# Mutating a minibinder against a ubiquitin-like domain-containing protein

The target is a ubiquitin-like domain-containing protein.

Target sequence: MFEEDEFDEDLEDVAEKTPSISAKTPIPPPVVKGKKINLFFMSTIGPGEKKEKLGINTGNRVGDIKTTVGNLFGLNSPDFHLSYGGVTMDEANPLQDYDVGDGDTVLLIPASTAG

Starting binder sequence: SSARYERLFMRLIRILKELEREFPDYRRILRSLYYYVLQTYEHNRRKGRFSRRKLIRAIRTILRIARRFGIYKIVYERFRDVLREANQ

Computed backbone of the complex, before any changes:
Amino acid sequence: MFEEDEFDEDLEDVAEKTPSISAKTPIPPPVVKGKKINLFFMSTIGPGEKKEKLGINTGNRVGDIKTTVGNLFGLNSPDFHLSYGGVTMDEANPLQDYDVGDGDTVLLIPASTAG
Amino acid sequence: SSARYERLFMRLIRILKELEREFPDYRRILRSLYYYVLQTYEHNRRKGRFSRRKLIRAIRTILRIARRFGIYKIVYERFRDVLREANQ
């Protein structure tokens, strides 16, 4: 199981699930070797502007990141894209293709095609 | 030059804020486009430089989104002069 896997006995009485990293949907393992960094994700969609920090491996596939980030912001993956530096990320590529660095901000922008 | 395209990016930012005030029914989508251009501007200023290619990419991204949300004409009419200047 995954650690925070869901459970142990001394943690039982706390109805708590693991914190921010596994608050919703964990990111699947990287598809290529990468480095661990922290990114801020900022939603420009929905009620108000929200910004969340998340630990990411740069070898993670963008599509997998989108799913986790979408759950965190209450958005369906087809309704948004991830953007960095004005470049919309392709879901099939590993994050490291986009030259993101530790502490950078990635935007959630509205999808350009109706989902 | 880089300075020319920086000024054109700043005009996009200003235009989107003006449109947000002019069209309150579309405030959410216009604000999203504003933040997109603002982040693009800040990224280019900090990590890169401004260029025609980056400006045109940003405009195309904005117009594709604007089309999905039914405001293509409003945005294009205000971006038309920026596009013209970018090609000079």

All structures and binding outcomes described here are computed predictions, not measurements.

## Round 1: F69M

With F69M, computed binding goes down sharply. In the starting design, F69 on binder helix 3 rests against target P110, whereas the methionine variant cannot be placed on the target with any confidence. Aromatic rings stack well on proline, and a flexible thioether probably makes a poor substitute for that flat face. The starting sequence remains the working design.

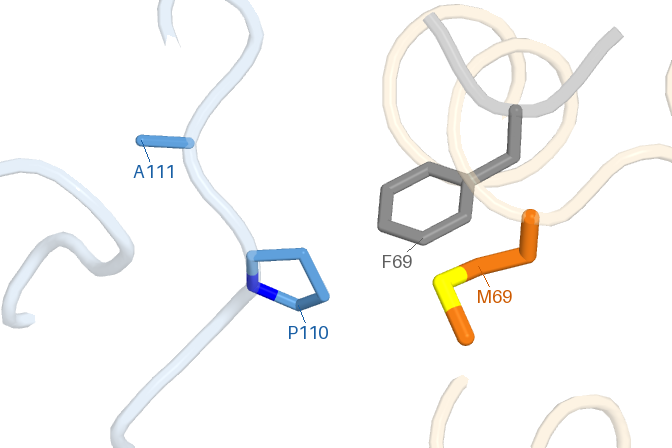
F69M beside target P110 and A111, with the old side chain in gray, the new one in orange and target residues in blue. Dashes in these pictures mark polar contacts in a single prediction; the discussion ignores those that don't recur across predictions.

## Round 2: Y36W

The predicted effect of Y36W is strongly negative. Y36, on binder helix 2, hydrogen-bonds to the backbone of target G86 and lies against G86 and I109. With tryptophan there is no reliable pose to inspect. The indole is larger and carries its donor in a different place, so it likely cannot reproduce both the fit and the bond.

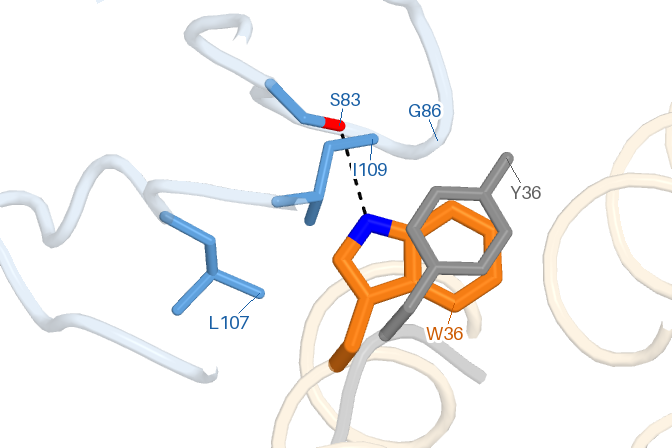
Y36W with target S83, G86, L107 and I109.

## Round 3: R31K

Computed binding goes down with R31K. The arginine, on helix 2, only grazes target E49, and the lysine makes no lasting contact with the target. Both are positively charged, so arginine's longer reach toward the carboxylate may matter, although so faint a contact is a thin explanation for the loss. R31 stays.

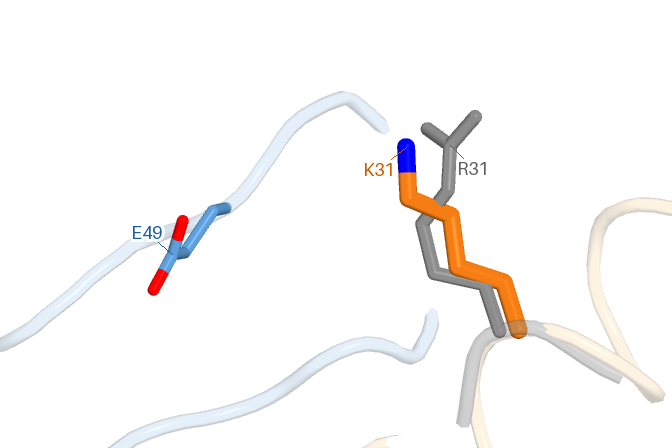
R31K near target E49.

## Round 4: T40S

T40S sends computed binding far down. The threonine on helix 2 sits against target G86, and the serine variant has no well-defined binding mode. Glycine leaves its backbone open to close packing, and the methyl group that serine lacks may be what fills the space against this target loop.

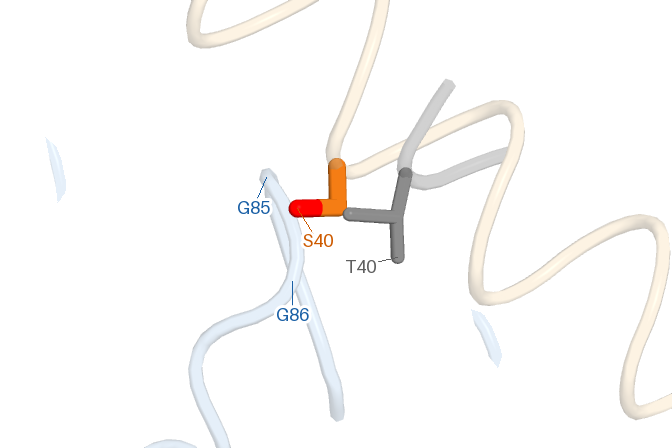
T40S next to target G85 and G86.

## Round 5: Y36A

Y36A has a large negative predicted effect, and no convincing complex emerges. Alanine has neither the ring that covers target G86 and I109 nor a hydroxyl to offer the G86 backbone. Taken with the tryptophan result, this suggests that the site depends on tyrosine's particular shape and polarity, though neither mutation separates the two.

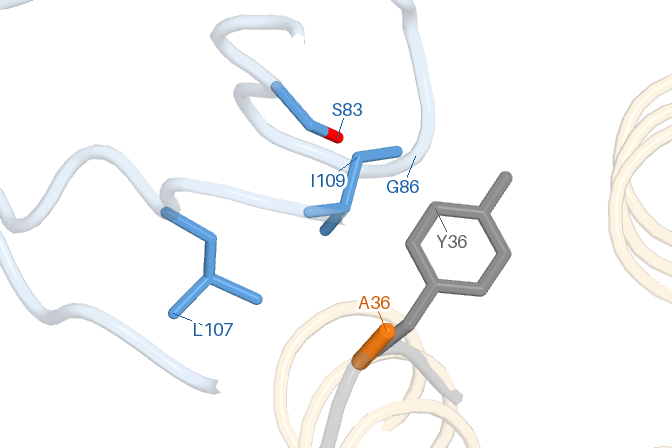
Y36A laid onto the working design's pose, with target S83, G86, L107 and I109.

## Round 6: S32D

For S32D, computed binding goes down steeply. S32 on helix 2 hydrogen-bonds to the backbone of target T44 and tucks against T44 and P110. The aspartate variant finds no dependable placement. A carboxylate is bulkier, costly to strip of water and normally unable to donate a hydrogen bond, any of which could hurt so close to the target backbone.

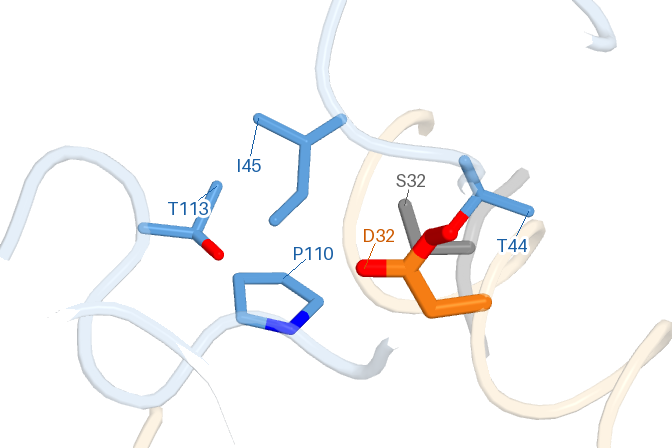
S32D among target T44, I45, P110 and T113.

## Round 7: T40I

With T40I, the predicted effect is heavily negative. The binder's position becomes uncertain, so nothing can be said of what replaces the threonine's contact with target G86. Isoleucine keeps the branching but trades the hydroxyl for a larger, nonpolar group. Since serine also fares badly, this spot seems to need threonine's size and polarity together.

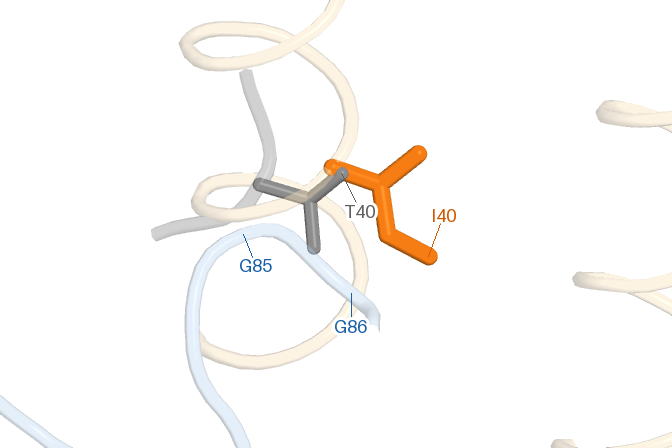
T40I alongside target G85 and G86.

## Round 8: Q39N

Computed binding goes up with Q39N. This helix 2 residue leans on target L107 both before and after the mutation, which keeps the amide and removes one methylene. Asparagine may settle more comfortably against this surface, but the unchanged contact does not explain the gain. Q39N is carried forward into the working design.

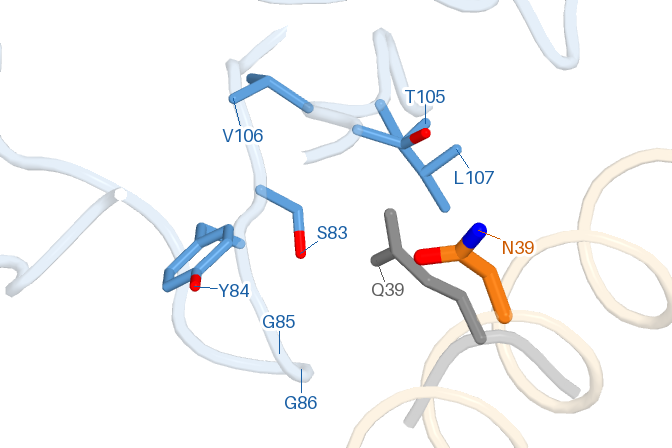
Q39N with target S83 to G86 and T105 to L107.

## Round 9: R68Q

R68Q has a negative predicted effect. In the working design, R68 on helix 3 hydrogen-bonds to the backbone of target A111 and T113 and runs along S112, T113 and A114. Glutamine retains only the contact with S112, and binder I65 loses its own contact with that serine. Arginine's length and multiple donors probably help hold this end of the target chain in place, and R68 is retained.

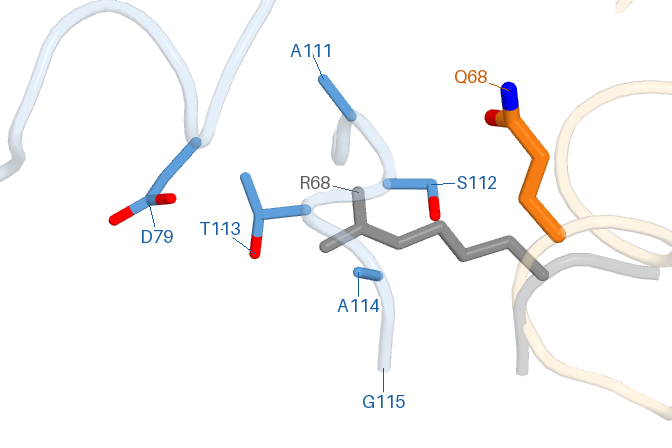
R68Q with target D79 and the stretch from A111 to G115.

## Round 10: Y35H

On making Y35H, computed binding goes down a long way. Y35 on helix 2 spreads across target M42, T44 and E49 and hydrogen-bonds to E49, while the histidine variant yields no trustworthy pose. The smaller, more polar ring presumably cannot cover the methionine and still reach the glutamate.

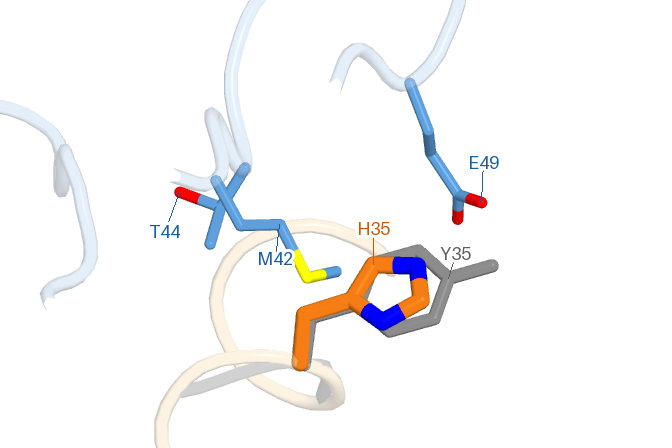
Y35H superimposed on the working design's pose, with target M42, T44 and E49.

## Round 11: S32T

The predicted effect of S32T is negative. Serine bonds to the backbone of target T44 and nestles against T44 and P110. Threonine still hydrogen-bonds to T44 and touches P110, but the packing against T44 is gone.

Elsewhere, binder N39 gains hydrogen bonds to the backbone of target G85 and T105, and binder T40 meets G85, while binder R57 and I65 lose contact with target V87 and S112, respectively. The extra methyl seems to shift how the binder sits, at a cost the new bonds do not repay. S32 stays.

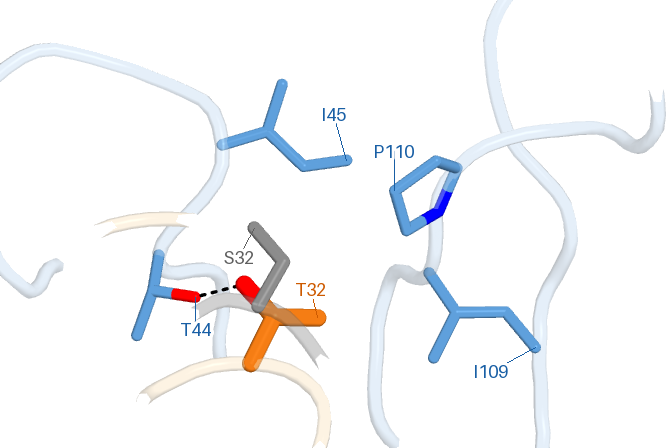
S32T with target T44, I45, I109 and P110.

## Round 12: R57Q

R57Q takes computed binding down markedly. The arginine on helix 3 lies against target V87, whereas glutamine only brushes G86 and V87. Binder Y36 picks up a contact with target L107, but the salt bridge between binder K47 and target D104 is lost. The damage may come from that indirect change, or from removing a positive charge facing an acidic target, as much as from the local packing.

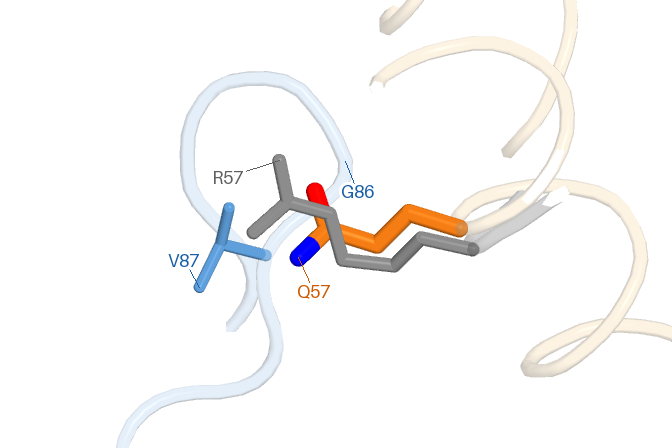
R57Q near target G86 and V87.

## Round 13: N39I

For N39I, the predicted effect is strongly negative. Asparagine rests on target L107, and although isoleucine might seem a natural partner for leucine, the variant has no credible bound arrangement. Its branch at the beta carbon puts bulk next to the binder helix, where there may be no room for it.

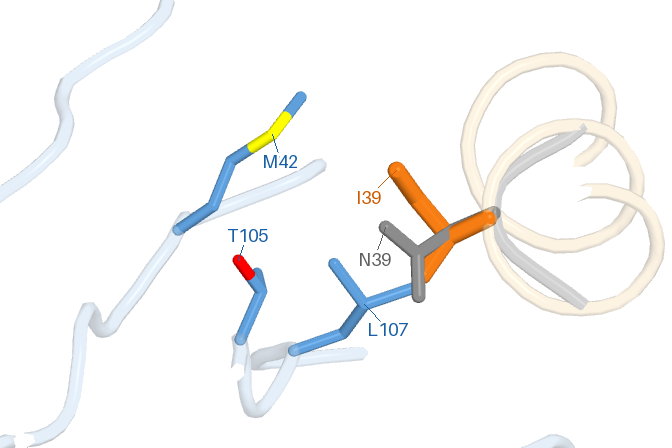
N39I overlaid on the working design's pose, with target M42, T105 and L107.

## Round 14: N39M

Computed binding is essentially unchanged with N39M. Methionine keeps the contact with target L107 and adds one with T105. An amide is therefore not required here, and length alone cannot explain why glutamine does less well than asparagine. All three lack isoleucine's beta branch, which supports shape as the likely problem with that residue. The working design keeps N39.

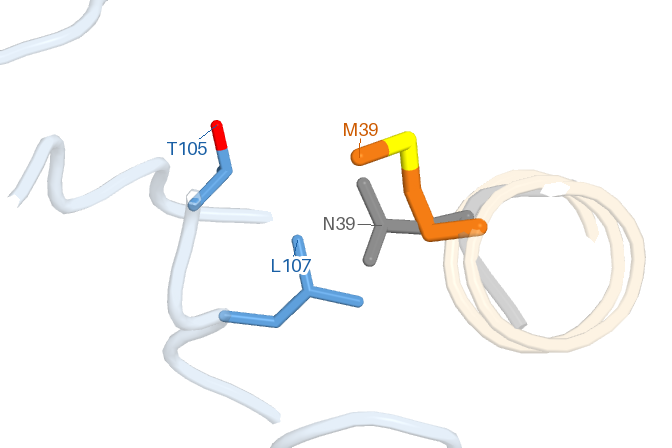
N39M beside target T105 and L107.

## Round 15: S32A

With S32A, computed binding goes far down, and the complex is no longer predicted with confidence. Alanine should fit wherever serine does, so crowding against target T44 and P110 is an unlikely cause. The result points instead to the missing hydroxyl and its hydrogen bond to the T44 backbone.

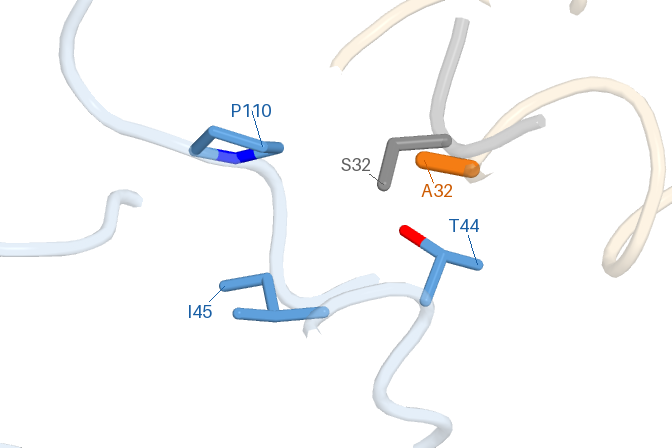
S32A with target T44, I45 and P110.

## Round 16: S32N

S32N has a large negative predicted effect. Asparagine can donate a hydrogen bond, yet it gives no settled pose in place of serine's close fit at target T44 and P110. The substitutions at this position together suggest a need for a hydroxyl on a very small side chain. Threonine, the only replacement that keeps one, does the least harm.

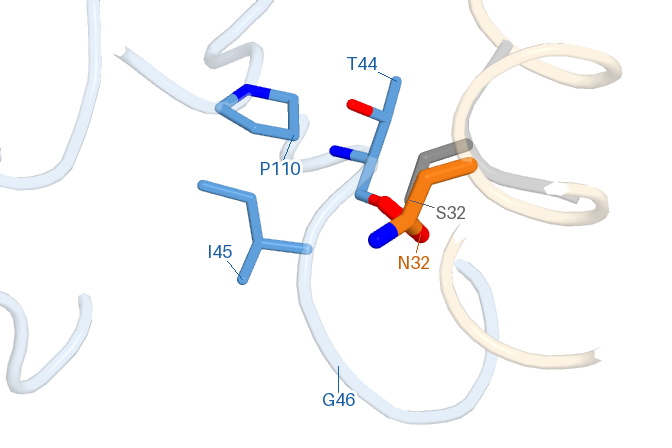
S32N among target T44, I45, G46 and P110.

## Round 17: H43V

The predicted effect of H43V is positive. Valine on helix 2 sits against target Y84 and G85, just as histidine does, and the contact changes appear elsewhere. Binder R31 forms a salt bridge with target E49, binder N39 hydrogen-bonds to the backbone of target G85 and T105, and binder R57 lets go of target V87.

A compact, nonpolar side chain may allow helix 2 to seat better along its length. The same N39 bonds appear with S32T, however, so they do not by themselves guarantee a gain. H43V joins Q39N in the working design.

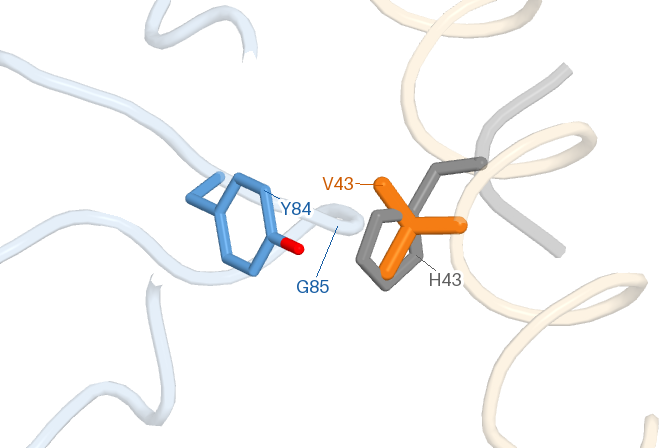
H43V next to target Y84 and G85.

## Round 18: I29V

I29V leaves computed binding about where it is. In the working design, I29 on helix 2 only skims target P110, and the shorter valine has no persistent target contact. Binder N44 gains a hydrogen bond to the backbone of target G85, with no net benefit. Position 29 appears peripheral enough to spare a methyl group, and the mutation is not carried forward.

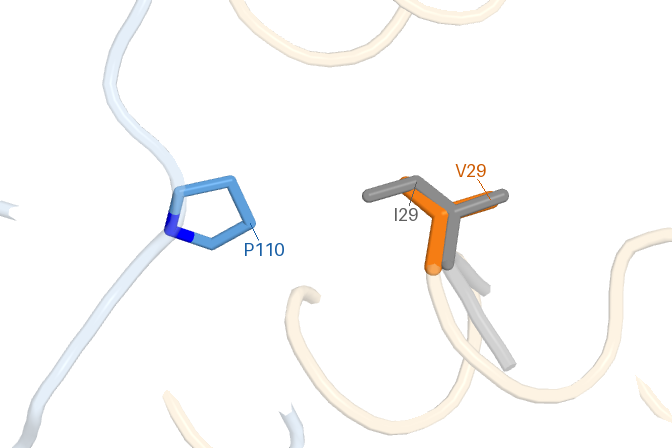
I29V near target P110.

## The resulting design: Q39N/H43V

The best design overall is Q39N/H43V. Its computed binding is far above that of the starting design, and its interface is predicted with confidence.

Final binder sequence: SSARYERLFMRLIRILKELEREFPDYRRILRSLYYYVLNTYEVNRRKGRFSRRKLIRAIRTILRIARRFGIYKIVYERFRDVLREANQ

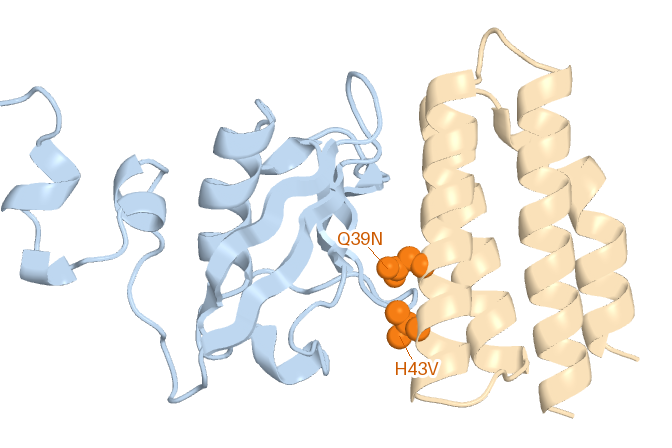
The whole final complex, with the target in pale blue, the binder in pale orange and the Q39N/H43V side chains as orange spheres.

## What this target wants from a binder

The predictions favor a helix fitted closely against the target's loops, with several hydrogen bonds to their backbone. On binder helix 2, that means a small hydroxyl at S32 for target T44, a tyrosine at 35 spanning target M42 and E49, another at 36 over target G86 and I109, and threonine at 40 against target G85 and G86. Position 39, over target L107, does about equally well with asparagine or methionine. At 43, compact valine is preferred to histidine beside target Y84.

On helix 3, the models favor an aromatic ring at 69 against target P110, with binder I65 alongside, and arginine at 68 to reach the target backbone around A111. Basic residues complete the interface: binder R31 pairs with target E49, and binder R46 and K47 with target D104, though those two and I65 are untested by mutation. Arginine is also favored over glutamine at 57, a comparison made before H43V removes its contact with target V87.

The predictions argue against adding bulk or removing the hydroxyl at 32, resizing T40, putting isoleucine at 39, replacing the aromatics at 35, 36 and 69, and shortening the arginines at 31, 57 and 68. Even conservative swaps lower computed binding at several of these positions, whereas a small trim at the peripheral I29 is tolerated.